# Side-chain swaps in a minibinder against a bacterial DUF559 domain-containing protein

Target sequence: MRRLVRPSREEQLSQLRSQTPAGSFQRRLLDVLGEGGYRLPDAAGKLIEAPACAVDFFYAPNVCVFCEGPAQDQQMEAARDRELHMALVQRGYRVLVIRCDQDIRSQLAQYPEVFGLPEGR

Starting binder sequence: QQQKLTEEEEAELYEKAKKIFRNVAYQILKNGGGKIKISEADLKFLEKSAKVYDNPYFQDQYDFVKRLQQ

Here is the predicted structure of the unmutated complex.
């Protein structure tokens, strides 16, 4: 049988962590998602080929999450990012940007349909 | 030893690779999917990253860029 065995949440988190660099804000975001009981991404570090784009986290069927910080705030870089993100949107993807220099949980709370709700109280 | 990076080094490698690939992606967007221009230094950096960092993300990026530079 060729069906994929569904990994446990712990196994999924471990696999995702192996696909993010230690010390990165991608890793920090992933750790908040895991520890807080949020929905985990379906992939980390996904390459979309049309339009060409490297996505930090992907939530099926169409949500592309980008982790960004001050280095991407230069005017030219920001303009290029906007054009690339618009190309994704035109192809039916949804684009979310999570900033490493802002509170992560506050940003996740804006998109509960993507990230879910934090672990209940 | 060759595969062991500090956390800071690993994060810097990842961010540099993202910057290089963003430039490639922008070229593809503007040229409608044609050939891209990438410096020899940037191509070698992506190749090195794919060899040093055991993560399919870097290998996929290198393979994709390699197909398009010609």
């Amino acid at each position: 049988m060729r069906r994929l065995v569904r990994p446990s949440r712990e196994e999924q988190l471990s696999q995702l962590r192996s696909q993010t660099p230690a010390g990165s804000f991608q890793r920090r975001l992933l750790d908040v998602l895991g520890e807080g009981g949020y929905r985990l991404p379906d992939a980390a570090g996904k390459l979309i080929e049309a339009p060409a784009c490297a996505v930090d986290f992907f939530y099926a069927p169409n949500v592309c999450v980008f982790c960004e910080g001050p280095a991407q705030d230069q005017q030219m870089e920001a303009a290029r990012d906007r054009e690339l993100h618009m190309a994704l949107v035109q192809r039916g993807y949804r684009v979310l940007v999570i900033r490493c220099d802002q509170d992560i949980r506050s940003q996740l709370a804006q998109y509960p349909e993507v990230f879910g709700l934090p672990e209940g109280r | 030893q060759q595969q062991k990076l500090t956390e800071e080094e690993e994060a810097e490698l990842y961010e540099k690779a993202k910057k290089i690939f963003r430039n490639v992606a922008y070229q593809i967007l503007k040229n409608g999917g044609g050939k891209i221009k990438i410096s020899e230094a940037d191509l070698k950096f992506l190749e090195k990253s794919a060899k040093v960092y055991d993560n399919p993300y870097f290998q996929d990026q290198y393979d994709f860029v390699k197909r398009l530079q010609q």

All structures and outcomes described here are computed predictions, unverified by experiment.

## Tyr57Phe

Predicted binding improves under Tyr57Phe. In the binder's third helix, Tyr57 rests against the target's Gly45 and Ala54. Phenylalanine keeps both contacts and adds the target's Lys46, while the binder's Ile28 loses touch with the target's Ala52.

The swap removes only a hydroxyl, a group that is costly to bury without a hydrogen-bond partner, so a purely nonpolar ring probably suits this patch better. This mutant becomes the baseline, the best design so far, on which further swaps are made and judged.

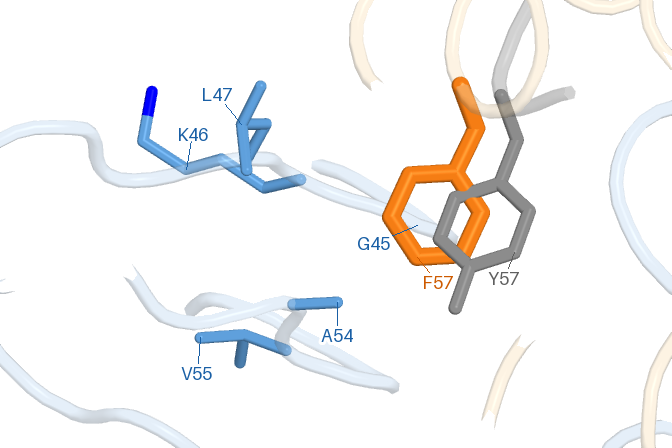
Tyr57Phe beside the target's Gly45, Lys46 and Ala54, with the old side chain gray, the new one orange and target residues blue. Dashes in these pictures mark polar contacts in a single prediction; the text follows the consensus of the predictions, so the two can differ.

## Phe21Lys and Asp60Gln

With Phe21Lys and Asp60Gln in place, the binder is predicted to fall far below the baseline. Phe21, in the first helix, ordinarily covers the target's Leu47, Cys53 and Ala54, and Asp60, in the third, also meets that leucine. The mutant cannot be placed reliably on the target. Putting a charge against a hydrophobic strand surface is a plausible cause, though the two swaps cannot be separated.

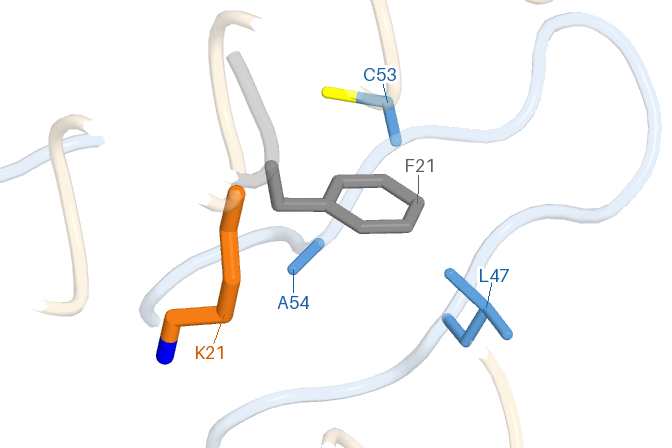
Phe21Lys with the target's Leu47, Cys53 and Ala54.

## Tyr14Lys and Asp60Asn

The computed change in binding for Tyr14Lys with Asp60Asn is a large decrease. In the baseline, the first helix's Tyr14 lies against the target's Pro21 and Gln26 and hydrogen-bonds to its Asp56, while the binder's Asp60 touches the target's Leu47. Again, no dependable binding arrangement emerges. Lysine may be a poor substitute for a ring against proline, but the lost charge at binder position 60 could also matter.

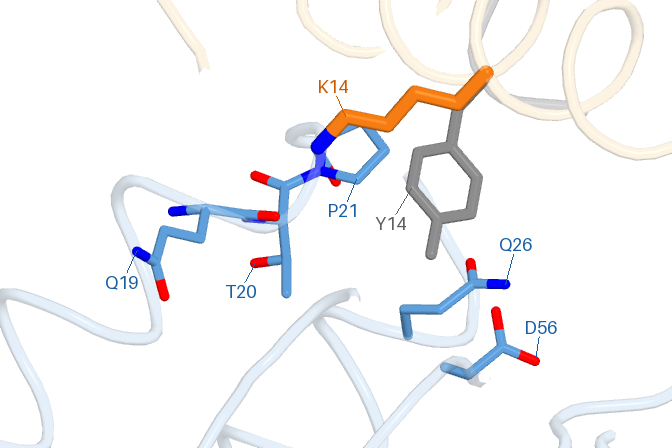
Tyr14Lys, overlaid on the earlier design's pose, with the target's Pro21, Gln26 and Asp56.

## Leu29Pro and Phe57Asp

The mutant carrying Leu29Pro and Phe57Asp is expected to be a far weaker binder than the baseline. Leu29, in the first helix, normally leans on the target's Glu83 and Leu84, and Phe57 on its Gly45, Lys46 and Ala54. The mutant's position on the target is too uncertain to assign contacts. Either swap could contribute: proline interrupts helical hydrogen bonding, and aspartate replaces a broad nonpolar face with a small charged group.

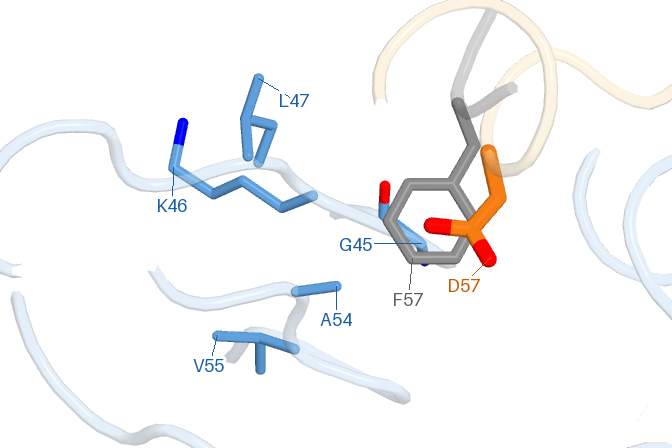
Phe57Asp with the target's Gly45, Lys46 and Ala54.

## Leu29His

Modelled binding is preserved under Leu29His. Histidine keeps leucine's contact with the target's Leu84 but gives up Glu83. Elsewhere, the binder's Ile28 regains the target's Ala52, and its Lys18 loses a hydrogen bond to the backbone of the target's Cys67. The site seems to tolerate a more polar side chain that still reaches the target's helix. The baseline keeps Leu29.

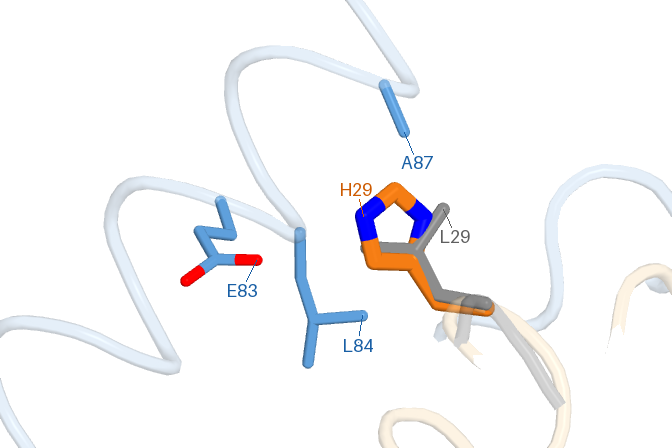
Leu29His with the target's Glu83, Leu84 and Ala87.

## Asp60Ser and Phe64Trp

With Asp60Ser and Phe64Trp, the binder is predicted to underperform the baseline by a wide margin. Both swaps lie in the third helix. Serine only grazes the target's Leu47, which aspartate contacts well. Tryptophan retains phenylalanine's contacts with the target's Leu47 and Ala52 but exchanges Glu49 for Cys53.

The binder's Arg67 also loses its salt bridge to the target's Glu49, and Phe57 leaves the target's Lys46, although Ile28 recovers the target's Ala52. A shorter side chain next to a bulkier one may reseat the helix unfavorably.

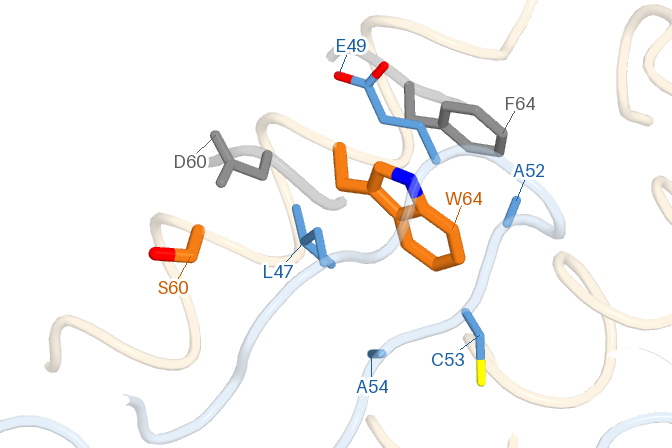
Phe64Trp and Asp60Ser with the target's Leu47, Glu49, Ala52 and Cys53.

## Lys4Pro and Phe57Tyr

For Lys4Pro with Phe57Tyr, the computed effect is a decrease in binding. Binder position 4, in the opening loop, makes no lasting target contact with either residue. Tyr57 keeps the target's Gly45 and Ala54 but loses Lys46, while the binder's Ala11 picks up the target's Gly23. Since this reverses the first swap, the restored hydroxyl is the likelier cause, although proline is not tested alone.

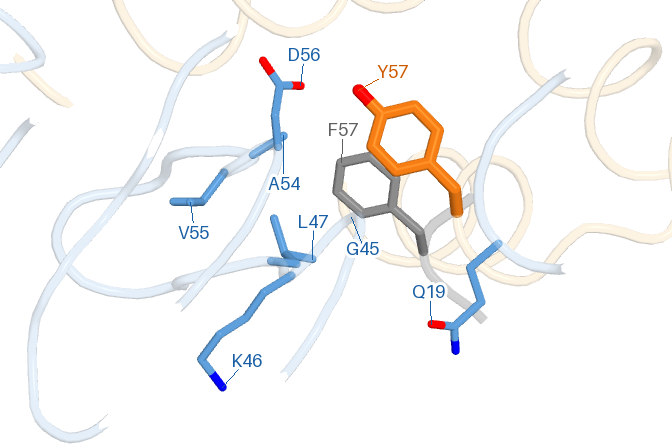
Phe57Tyr with the target's Gly45, Lys46 and Ala54.

## Ala11Val and Asn55Ser

The Ala11Val and Asn55Ser mutant is a stronger predicted binder than the baseline. In the first helix, Ala11 merely brushes the target's Pro21, Ala22 and Ser24, whereas valine settles against its Gly23 and Ser24. In the loop before the binder's third helix, Asn55 hydrogen-bonds to the backbone of the target's Gln19, which serine scarcely reaches.

Valine's extra methyl groups may fill space beside the target's loop well enough to outweigh the lost bond, but neither swap can be credited individually. Both join Phe57 in the new baseline.

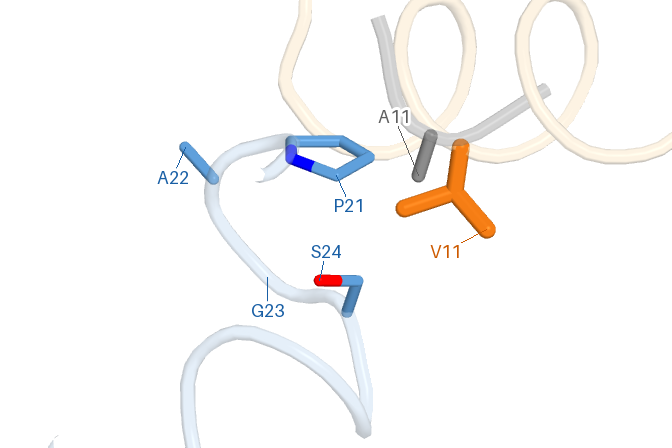
Ala11Val with the target's Pro21, Ala22, Gly23 and Ser24.

## Asp54Asn

Predicted binding holds steady under Asp54Asn. Neither residue at this binder loop position engages the target consistently, which may be why removing the charge matters little. The baseline is unchanged.

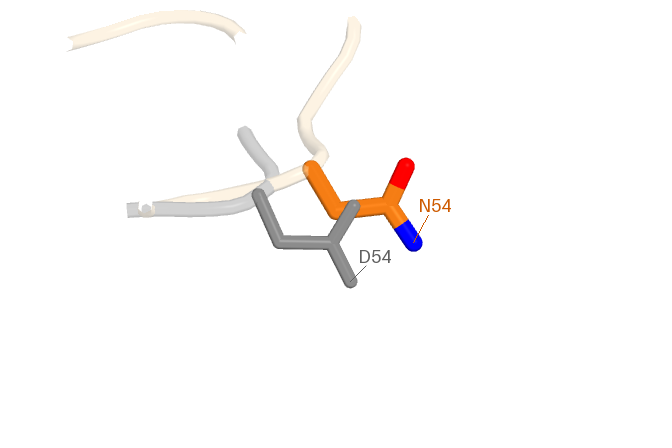
Asp54Asn, with no target residue near enough to draw.

## Lys19Arg and Asp54Asn

With Lys19Arg and Asp54Asn in place, the binder is expected to match the baseline. Lys19, in the first helix, has only a glancing contact with the target's Glu77, and arginine has no persistent partner. Binder position 54 stays out of contact. Little appears to be at stake at either site, and neither swap is kept.

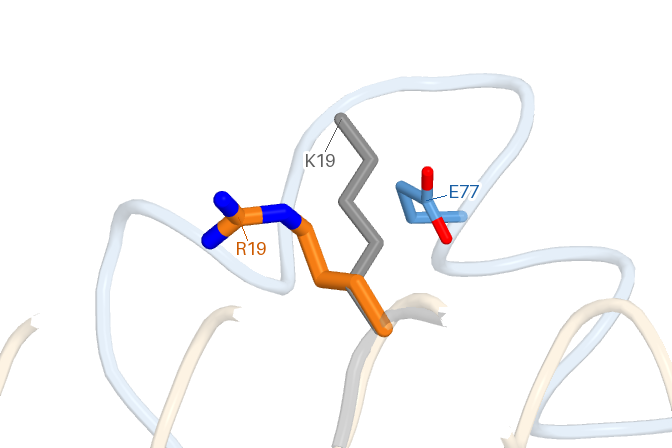
Lys19Arg with the target's Glu77.

## Tyr14Met and Ser55Met

Tyr14Met with Ser55Met produces no clear change in computed binding. Met14 keeps tyrosine's contacts with the target's Pro21 and Gln26 and adds Ser24. Met55 stretches along the target's Gln19, Thr20 and Pro21, well beyond serine's reach. The binder's Glu7 gains the target's Gly23 and its Phe58 gains Pro21, but Val11 loses the target's Ser24.

Flexible, nonpolar methionine seems acceptable around this loop, yet wider contact brings no predicted advantage. The baseline stands.

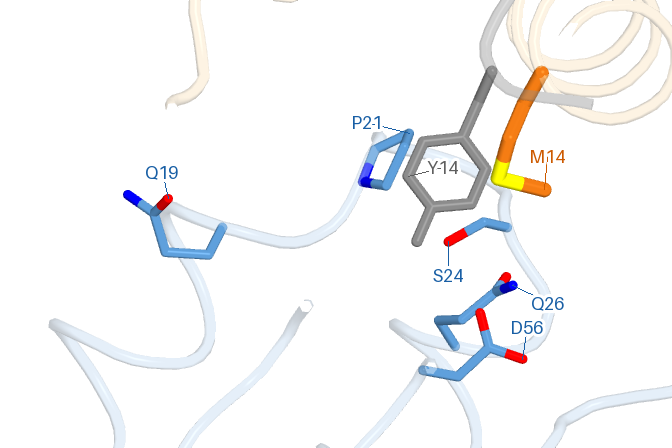
Tyr14Met with the target's Pro21, Ser24 and Gln26.

## Phe57Asp

The Phe57Asp mutant is a weaker predicted binder than the baseline. Of the ring's target partners, aspartate retains Gly45 and loses Lys46 and Ala54. The binder's Tyr53, in the second helix, also parts from the target's Pro21. This isolated swap supports a preference for nonpolar bulk at position 57. The drop is smaller than with Leu29Pro alongside, suggesting that proline added damage, though the baselines differ.

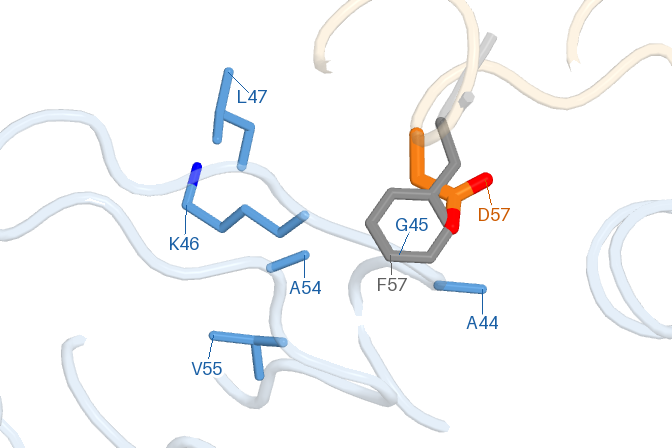
Phe57Asp with the target's Gly45, Lys46 and Ala54.

## Lys19Tyr and Phe57Asp

Modelled binding is impaired under Lys19Tyr with Phe57Asp. Tyr19 trades lysine's faint contact with the target's Glu77 for contact with its Gln75. Asp57 reaches the target's Gly45 and Lys46 but still misses Ala54, and the binder's Ala25 loses the target's Leu84. Aspartate probably explains the decline, as it does alone. Touching the target's Lys46 does not appear to replace the ring's coverage.

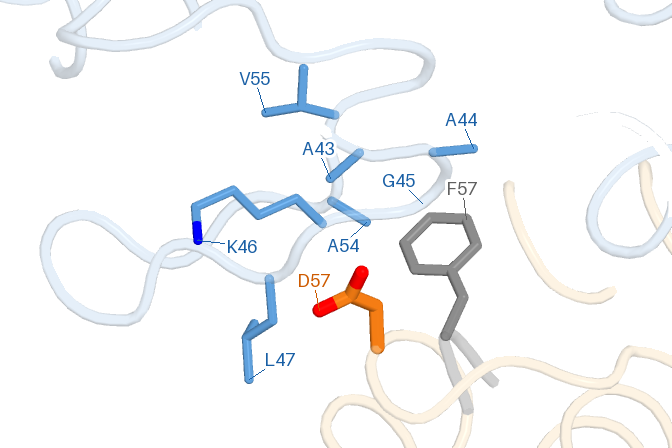
Phe57Asp with the target's Gly45, Lys46, Leu47 and Ala54.

## Tyr26Trp and Arg67His

With Tyr26Trp and Arg67His, the binder is predicted to underperform the baseline. Tyr26, in the first helix, lies against the target's Arg80 and Glu83 and hydrogen-bonds to the glutamate; tryptophan keeps only Arg80. In the third helix, the shorter, mostly neutral His67 loses arginine's salt bridge to the target's Glu49 and finds no steady replacement.

The binder's Arg22 gains packing against the target's Asp81, and its Leu29 against the target's Ala87. These gains apparently fail to offset the lost polar pairings, whose separate costs are unknown.

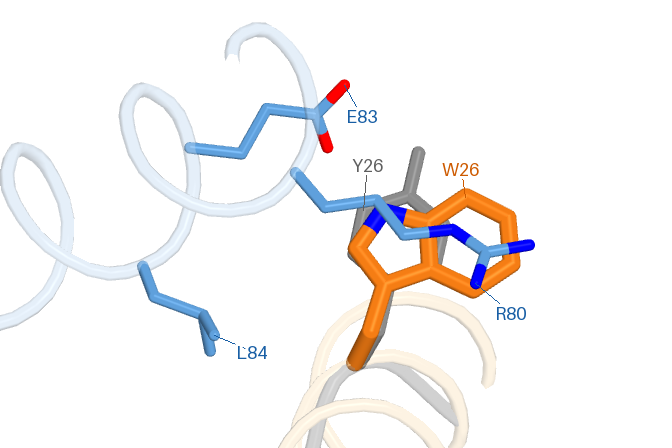
Tyr26Trp with the target's Arg80, Glu83 and Leu84.

## Lys19Arg

For Lys19Arg alone, the computed change in binding is negligible. Arginine keeps the positive charge but drops lysine's marginal contact with the target's Glu77, which therefore seems dispensable. The baseline retains lysine.

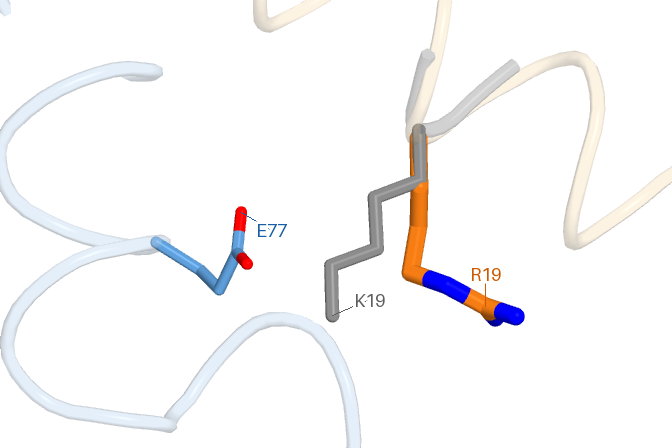
Lys19Arg beside the target's Glu77.

## Gln2Val

The Gln2Val mutant is expected to bind comparably to the baseline. Neither side chain in the binder's opening loop holds a target contact, so the added hydrophobicity presumably has nothing to act on. The swap is not kept.

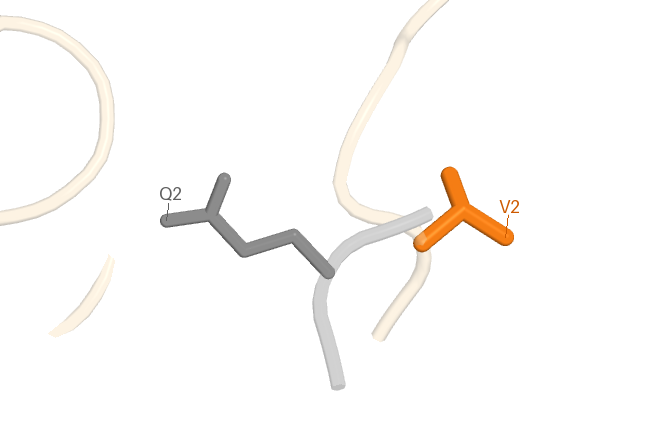
Gln2Val, with no target residue close enough to show.

## Ala25Ile

Predicted binding weakens under Ala25Ile. In the first helix, Ala25 fits against the target's Ala52 and Leu84. Isoleucine keeps both and reaches the target's Cys53, but the binder's Phe21, one turn away, loses that same cysteine. The branched side chain probably crowds a space already well filled, and the baseline keeps alanine.

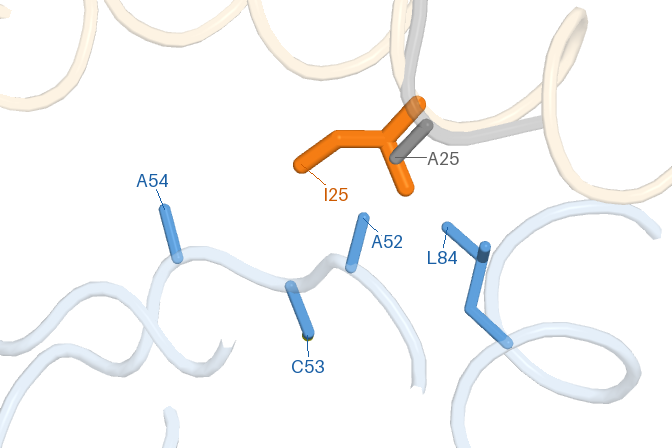
Ala25Ile with the target's Ala52, Cys53 and Leu84.

## The resulting design

The best design carries Ala11Val, Asn55Ser and Tyr57Phe. It is predicted to bind far better than the starting binder, with a confidently modelled interface.

Final binder sequence: QQQKLTEEEEVELYEKAKKIFRNVAYQILKNGGGKIKISEADLKFLEKSAKVYDSPFFQDQYDFVKRLQQ

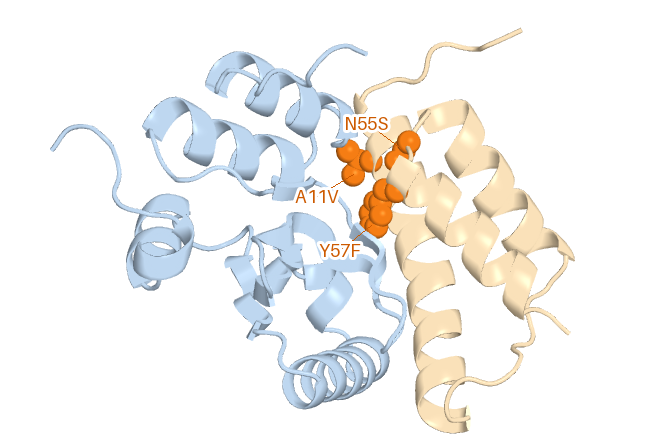
The final complex, with the target pale blue, the binder pale orange and side chains that differ from the start as orange spheres.

## What the target wants

The predictions favor nonpolar coverage of the target's surface from Gly45 to Ala54, supplied by the binder's Phe21, Phe57 and Phe64. The evidence is clearest at position 57, where phenylalanine beats tyrosine and aspartate. Binder position 25 favors small alanine over isoleucine, while position 29 accepts leucine or histidine against the target's Leu84. Along the target's Pro21 to Gln26, the favored binder has Val11, introduced together with Ser55, and Tyr14, for which methionine serves alongside Met55.

Polar pairs surround this core: the binder's Lys18 meets the target's Asp56, Arg22 meets Glu77 and Asp81, Asn23 meets Arg80, Tyr26 and Lys30 meet Glu83, and Arg67 meets Glu49. None is tested in isolation. Keeping Asp60 against the target's Leu47 is also prudent, since every mutant replacing it fares far worse, though always with a second swap.

The predictions argue against aspartate at binder position 57 and added bulk at 25. On the evidence of paired swaps only, they also discourage lysine at 14 or 21, proline at 29, tryptophan at 26 or 64, and histidine at 67. The swaps tried at peripheral positions 2, 19 and 54 offer no predicted gain.